User: The target is an NAD(P)-binding domain-containing protein from Streptomyces.

Target sequence: MLALSRRPARESRAVTPLAVDARDPAAVHRALAGSASYGPADAVVLSLRTEPVDCEFLVGATRTVLDAAARLGVRVLVVGGAGALRSPGAPGLLVADDPEYVPAAIRPVALAGVAQLRACRSHPDADWVYLCPPALLEPGERTGRYLRGTDTLLTAADGRSWISAEDLAVAVLDEVEAPGRERLVTVVHAAGPRARHDPNERP

Starting nanobody, numbered sequentially: QVQLVESGGGLVQAGGSLRLSCAASGFTVRYFNMYWYRQAPGKEREWVAAIFSYGNITEYADSVKGRFTISRDNAKNTVYLQMNSLKPEDTAVYYCYVRLAQRYWGQGTQVTVSA

Folding the sequences together gives this model.
Amino acid sequence: MLALSRRPARESRAVTPLAVDARDPAAVHRALAGSASYGPADAVVLSLRTEPVDCEFLVGATRTVLDAAARLGVRVLVVGGAGALRSPGAPGLLVADDPEYVPAAIRPVALAGVAQLRACRSHPDADWVYLCPPALLEPGERTGRYLRGTDTLLTAADGRSWISAEDLAVAVLDEVEAPGRERLVTVVHAAGPRARHDPNERP
Amino acid sequence: QVQLVESGGGLVQAGGSLRLSCAASGFTVRYFNMYWYRQAPGKEREWVAAIFSYGNITEYADSVKGRFTISRDNAKNTVYLQMNSLKPEDTAVYYCYVRLAQRYWGQGTQVTVSA
Repeated sequence: MLALSRRPARESRAVTPLAVDARDPAAVHRALAGSASYGPADAVVLSLRTEPVDCEFLVGATRTVLDAAARLGVRVLVVGGAGALRSPGAPGLLVADDPEYVPAAIRPVALAGVAQLRACRSHPDADWVYLCPPALLEPGERTGRYLRGTDTLLTAADGRSWISAEDLAVAVLDEVEAPGRERLVTVVHAAGPRARHDPNERP
Repeated sequence: QVQLVESGGGLVQAGGSLRLSCAASGFTVRYFNMYWYRQAPGKEREWVAAIFSYGNITEYADSVKGRFTISRDNAKNTVYLQMNSLKPEDTAVYYCYVRLAQRYWGQGTQVTVSA
């Protein structure tokens, strides 16, 4: 899935999902460049999966989006997988290669995410960030709170490597609106009352 | 205060069945990958079975595949190992295992399979 993010000068950020074939360079370029109804995007969110996994498609589609975004000066936020992160307590080992996190049956899916990150890193010109969910991503509650890290799989204070889909969406938008310097970013839910961020409830 | 407590071991004749339980406290089993290991006298501890939180995927060592079934009951915060068609080679202490920030082992339960 592609989603465009744009910010009109005096309005809130608008996010528009796209039904576009990410393998089609001309279609991707046209979508990012804008239309008569919309101006050009300032960012694109790329979130791809296939069943069964197709690493060649994932990498190819990622490169197509990166190419178009680089020509148009559009930022790319890739929603990736946890497999590309380092395993906690074993920093030389990726999560994709750690049988304590990734069952053998889904190791090809995890390795496709590693290949996708490599495609991002090898791109000469694109402005990208690769945002990894934690080990588990499920529907849940939108709390607006999460913990942020870089290259290593996170666990929260309750020991879980988990985030709701709703809070992942918050983290995606935050990264679009306030990009850091890090290209590889990960998040995890903020467990417990003391880790909760509530601007209206302060000690 | 993470704790794993195994139970259900005992003496059984070859071809028999046993069901092991691992009662967990201090964490919620639903969110973690849970494992059974075993250690026979004079041998290294070996992996037996895993249940992953992702998709409830289960995996087994080749030596037990088709005979053993790992499962969990999230309401009881408990992991099970159903062991069927037991062989003398299955004689071992069976351990429940989880990895959080640290690795945690139960104290083990003895399974003895007589010929």

Reply: All structures and binding effects here are model predictions, so experiments could show something different.

User: What does Y31I+F32Y do to the nanobody?

Reply: In CDR1, Y31 hydrogen-bonds to target R160 and rests against it and W162, while F32 lies against target G159 and R160. The pair is predicted to weaken binding greatly. No reliable pose emerges, so the new contacts are unknown, and neither substitution can be singled out.

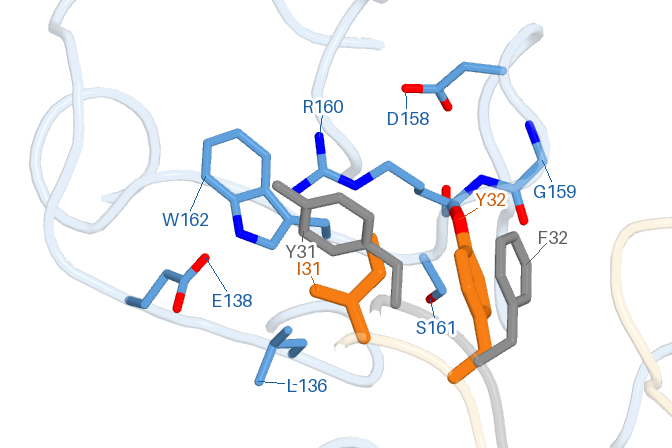
Y31I+F32Y near target G159, R160 and W162, with old side chains gray, new ones orange and target residues blue. In every panel, a dashed line is a polar contact in that particular model; the text goes by what most predictions agree on, which may be fewer bonds.

User: What about F32W alone?

Reply: This enlarges the ring that meets target G159 and R160. It is computed to be unfavorable. The mutant's placement is uncertain, but an indole may be too bulky for this spot.

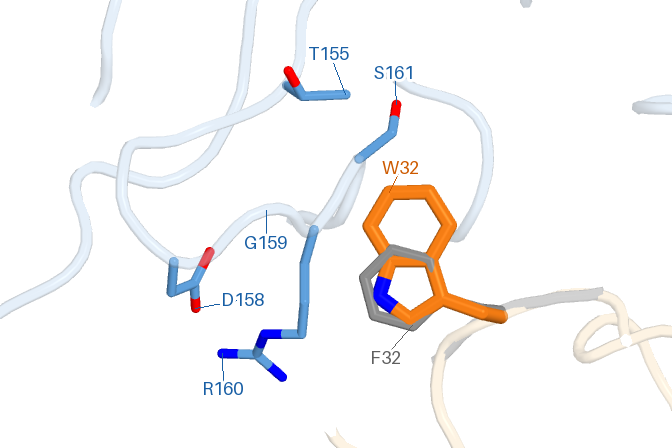
F32W beside target G159 and R160.

User: And F52K+E59W?

Reply: In CDR2, F52 sits against target V102 and P103. Binder E59 contacts target P103 and A104 and hydrogen-bonds to the backbone of A104 and A105. The mutant is predicted to diminish binding. It has no dependable pose, though lysine may cover the nonpolar patch poorly, and tryptophan cannot accept hydrogen bonds as a carboxylate does.

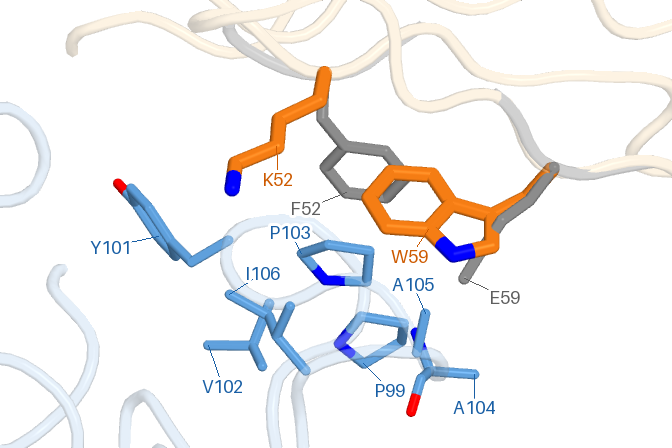
F52K+E59W overlaid on the earlier pose, near target V102 through A105.

User: How does Y31S+Y54F fare?

Reply: Binder Y31 touches target R160 and W162, and Y54 in CDR2 leans on target I106. The combination is predicted to be deleterious. Without a trustworthy structure, the cost could come from the lost ring at 31, the lost hydroxyl at 54, or both.

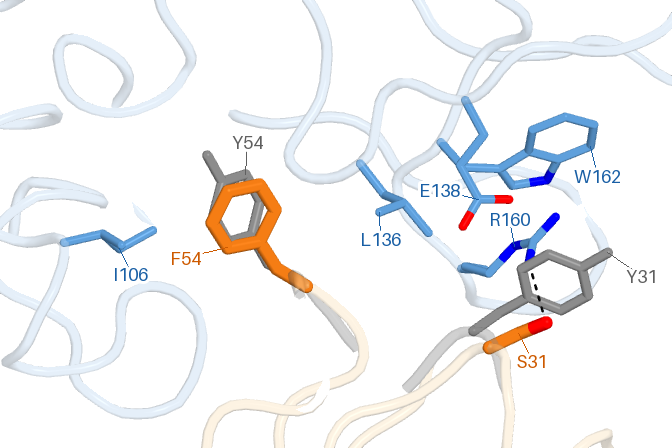
Y31S+Y54F with target I106, R160 and W162.

User: What happens with F52L+Y97F?

Reply: Binder F52 covers target V102 and P103, while Y97 in CDR3 lies along target E100 and hydrogen-bonds to it. This mutant is computed to be highly unfavorable, so the starting design remains the template. The pose is unresolved, but removing the hydroxyl that holds the target's glutamate could hurt, as could losing the flat ring at 52.

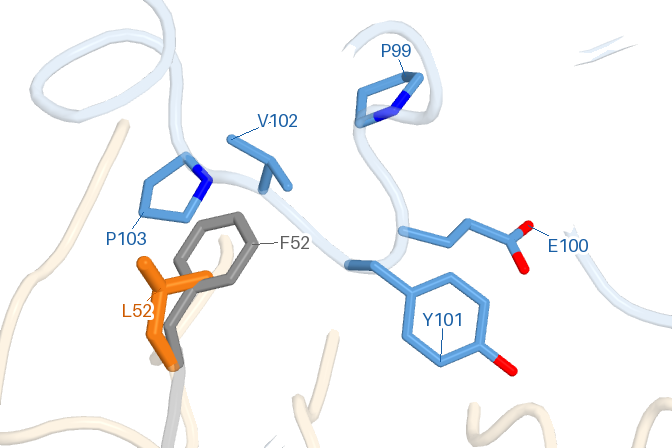
F52L overlaid on the earlier pose, near target V102 and P103.

User: And Y31N+L100R?

Reply: Binder Y31 engages target R160 and W162, whereas L100 in CDR3 has no lasting contact. Together the substitutions are predicted to strengthen binding, and this mutant becomes the template. N31 still touches target R160, and R100 meets target G159 and hydrogen-bonds to the D158 backbone. The arginine's reach may outweigh the reduced contact at 31 and the loss of binder R30's salt bridge to target E138, though neither substitution is tested alone.

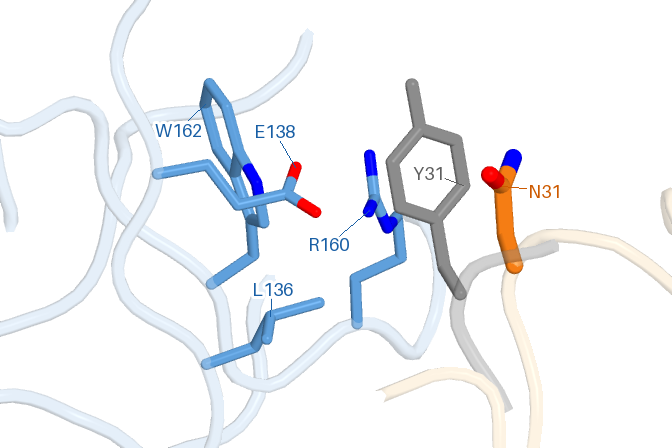
Y31N near target E138, R160 and W162.

User: What does R30E+N31Q+F52W do?

Reply: Binder R30 now has no stable partner, N31 touches target R160, and F52 contacts target V102 and P103. The trio is predicted to diminish binding sharply. No convincing pose results; crowding at 52 and the charge reversal at 30 are both possible causes.

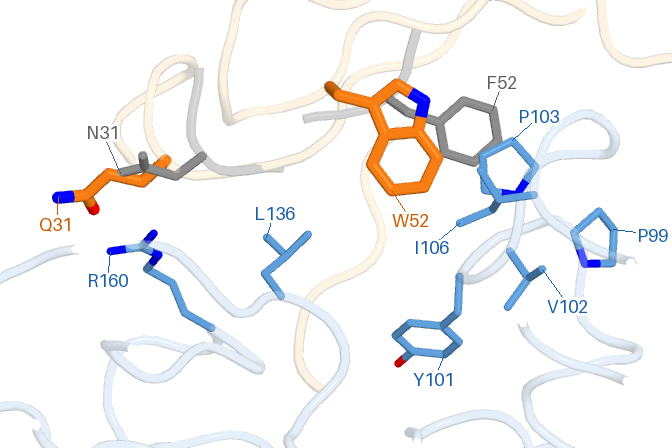
N31Q+F52W with target V102, P103 and R160.

User: How about E59L+R99K?

Reply: Binder E59 holds the target backbone at A104 and A105. R99, in CDR3, forms a salt bridge with target E100 and a hydrogen bond to the P88 backbone. The mutant is predicted to be strongly deleterious. Its contacts are uncertain, but leucine's side chain cannot hydrogen-bond, and lysine may not span two partners as arginine does.

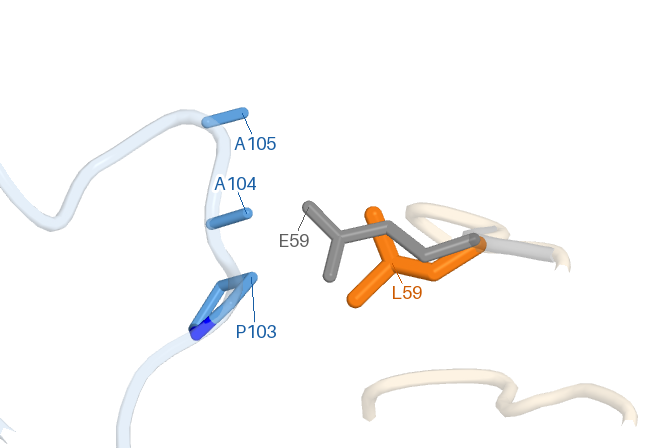
E59L overlaid on the earlier pose, beside target P103, A104 and A105.

User: And S53T+A101T?

Reply: S53 in CDR2 grazes target L136, and A101 in CDR3 brushes target T155 and G159. This pair is computed to be favorable and joins the template. Both threonines keep those light contacts and T101 also skims target A156, while binder R100 loses its packing against target G159. Such small shifts do not clearly explain the gain.

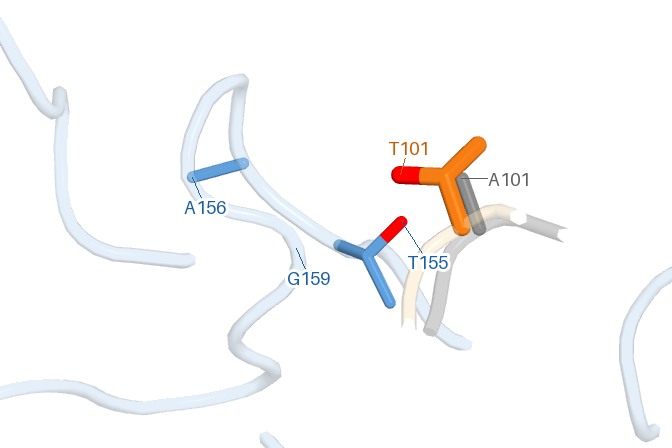
A101T near target T155, A156 and G159.

User: What about F52Y?

Reply: This adds a hydroxyl to the ring resting on target V102 and P103. That alone is predicted to weaken binding greatly. The mutant cannot be placed reliably, but the site may lack room or a hydrogen-bond partner for the hydroxyl.

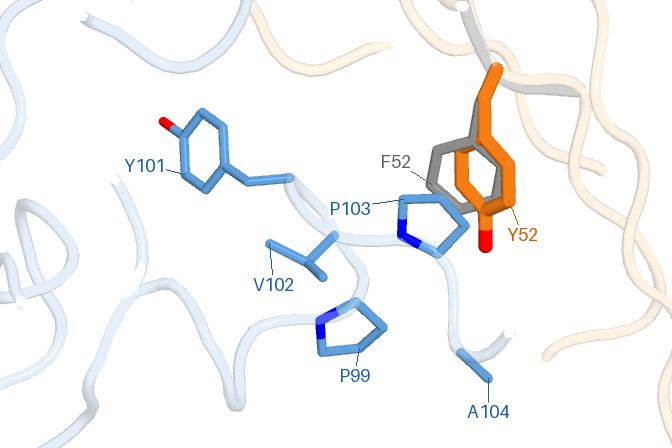
F52Y overlaid on the earlier pose, near target Y101, V102 and P103.

User: How does N31Q+G55R fare?

Reply: Binder N31 lies against target R160, and G55 in CDR2 makes no persistent contact. The mutant is predicted to boost binding, and both substitutions carry forward. Q31 keeps the R160 contact, while R55 just reaches target E51. Attraction between those opposite charges may help, although the glutamine could also contribute.

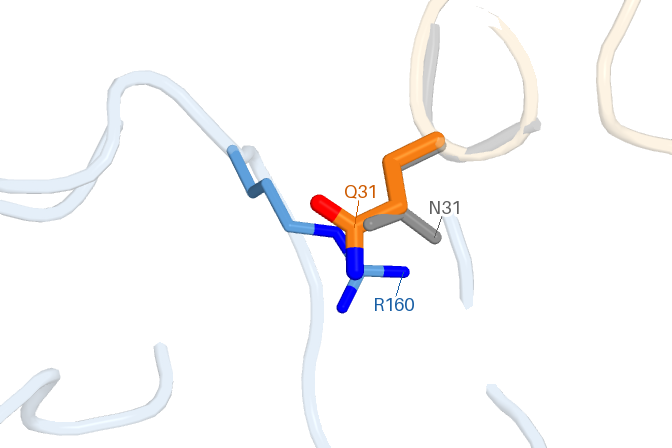
N31Q beside target R160.

User: And R99S+R100Y?

Reply: Binder R99 bonds to target E100 and the P88 backbone, and binder R100 to the backbone of target D158. Replacing both is computed to be very unfavorable. No clear pose is found, plausibly because CDR3 loses two positive hydrogen-bond donors facing acidic loops.

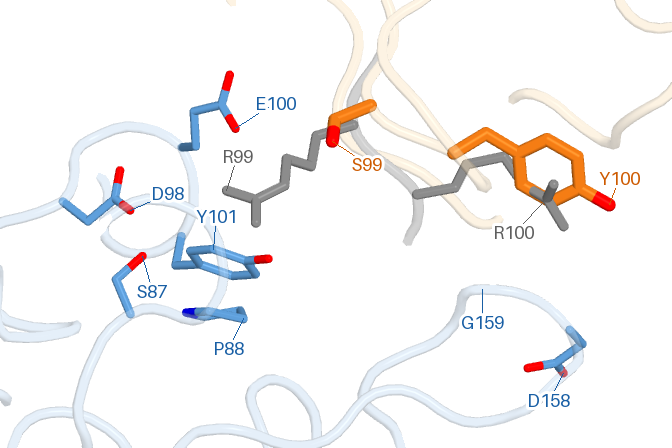
R99S+R100Y with target P88, E100 and D158.

User: What does Y35I do?

Reply: Y35 in CDR1 hydrogen-bonds to the backbone of target P99 and E100. The substitution is predicted to be beneficial and enters the template. I35 nestles against target E100, which gains a hydrogen bond from framework Y37 but loses its salt bridge with binder R103. Binder R99 adds a hydrogen bond to target S87 and a salt bridge to D98. The smaller side chain probably lets the target loop settle against neighboring polar groups.

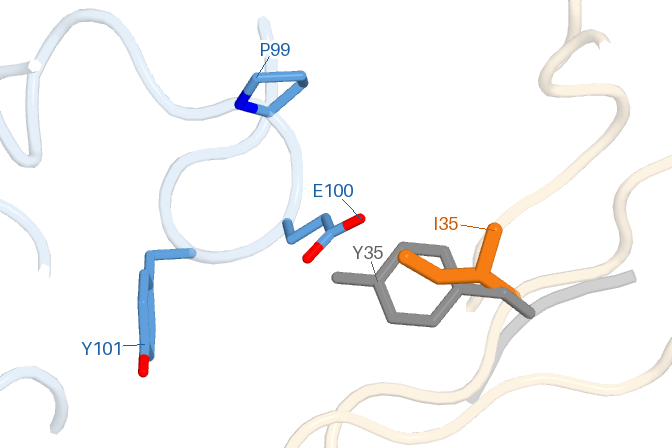
Y35I beside target P99, E100 and Y101.

User: How about Q31E+N33W?

Reply: In CDR1, Q31 contacts target R160, and N33 hydrogen-bonds to the backbone of target E100. This pair is predicted to diminish binding severely. There is no reliable structure, but tryptophan may be too large to replace that close backbone contact. The glutamate's share is unknown.

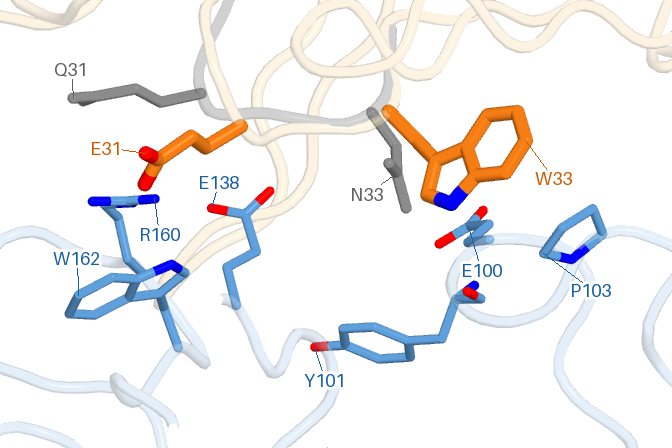
Q31E+N33W overlaid on the earlier pose, near target E100 and R160.

User: And F52W+E59W+R99F?

Reply: Binder F52 and E59 hold the target stretch from V102 to A105, while R99 engages target S87, P88, D98, E100 and Y101. The mutant is computed to be highly unfavorable. Its pose is undetermined; added bulk and the loss of polar bonds at 59 and 99 are likely reasons.

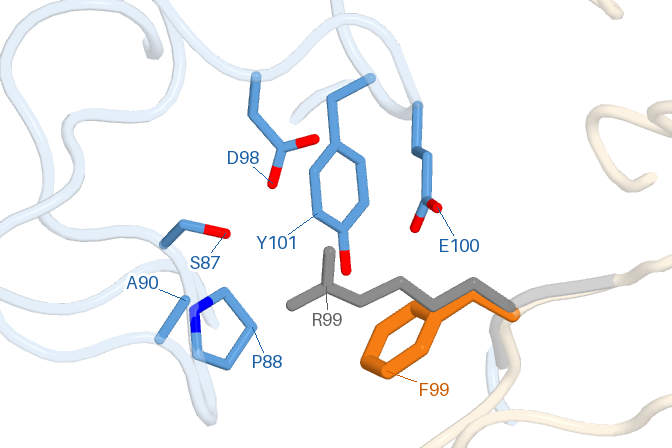
R99F overlaid on the earlier pose, near target S87, P88, D98 and E100.

User: What happens with Q31D+T58I+Q102E?

Reply: Binder Q31 rests on target R160, while T58 in CDR2 and Q102 in CDR3 have no regular contact. The combination is predicted to strengthen binding and becomes the template. D31 adds a salt bridge to target R160, and binder F52 now also touches target Y101. Since I58 and E102 still lack steady contacts, the new charge pair is the likeliest explanation, though it is not isolated.

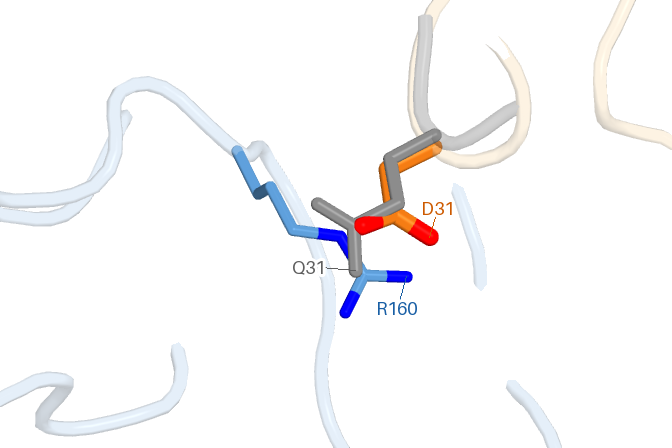
Q31D beside target R160.

User: And F32I+N33L+T101N?

Reply: Binder F32 lies on target G159 and R160, N33 bonds to the target's E100 backbone, and T101 now hydrogen-bonds to target T155. The mutant is predicted to be strongly deleterious. With no dependable pose, the cause could be the missing ring, the lost backbone bond, the altered polar group at 101, or a mixture.

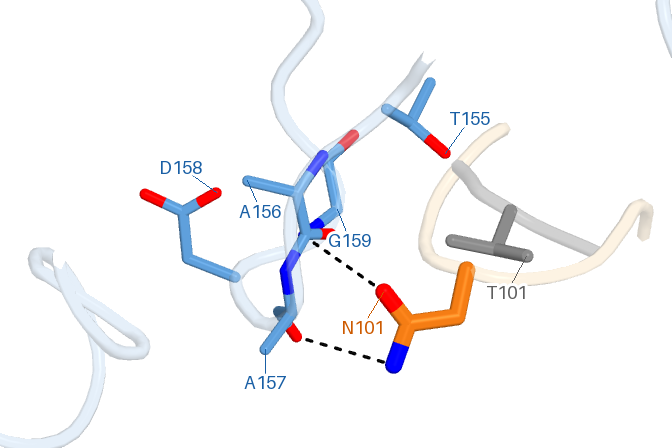
T101N near target T155, A156 and G159.

User: Which design comes out best, and what does this target want from a binder?

Reply: The best carries Y31D+Y35I+S53T+G55R+T58I+L100R+A101T+Q102E. It is computed to be far more favorable than the start, with a confidently modelled interface.

Final sequence: QVQLVESGGGLVQAGGSLRLSCAASGFTVRDFNMIWYRQAPGKEREWVAAIFTYRNIIEYADSVKGRFTISRDNAKNTVYLQMNSLKPEDTAVYYCYVRRTERYWGQGTQVTVSA

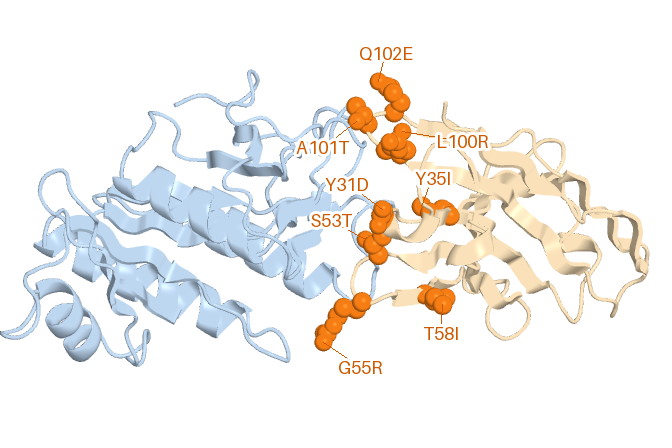
The final complex, with the target pale blue, the binder pale orange and side chains that differ from the start as orange spheres.

The predictions favor a binder that surrounds target E100. Binder Y37 and Y97 hydrogen-bond to it, N33 holds its backbone, and isoleucine suits position 35 better than tyrosine. Binder R99 forms salt bridges with target D98 and E100 while also bonding to S87 and P88.

Further along that loop, the predictions favor nonpolar cover: binder F52 on target Y101 through P103, I57 on P103, and Y54 on I106 and nearby L136. A carboxylate at binder 59 secures the target backbone at A104 and A105.

At the target loop from T155 to R160, the favored binder offers an acidic D31 to R160, a phenyl ring at 32 to G159 and R160, and hydrogen bonds from R100 to the D158 backbone and from T101 to T155. Elsewhere, binder R55 ends up in a salt bridge with target E51.

The predictions argue most directly against tryptophan at binder 32 and tyrosine at 52. Every mutant replacing binder N33, E59, Y97 or R99 is also predicted to weaken binding, although always alongside other substitutions. The favored approach is to keep those polar anchors and both phenylalanines, and add complementary charges around them.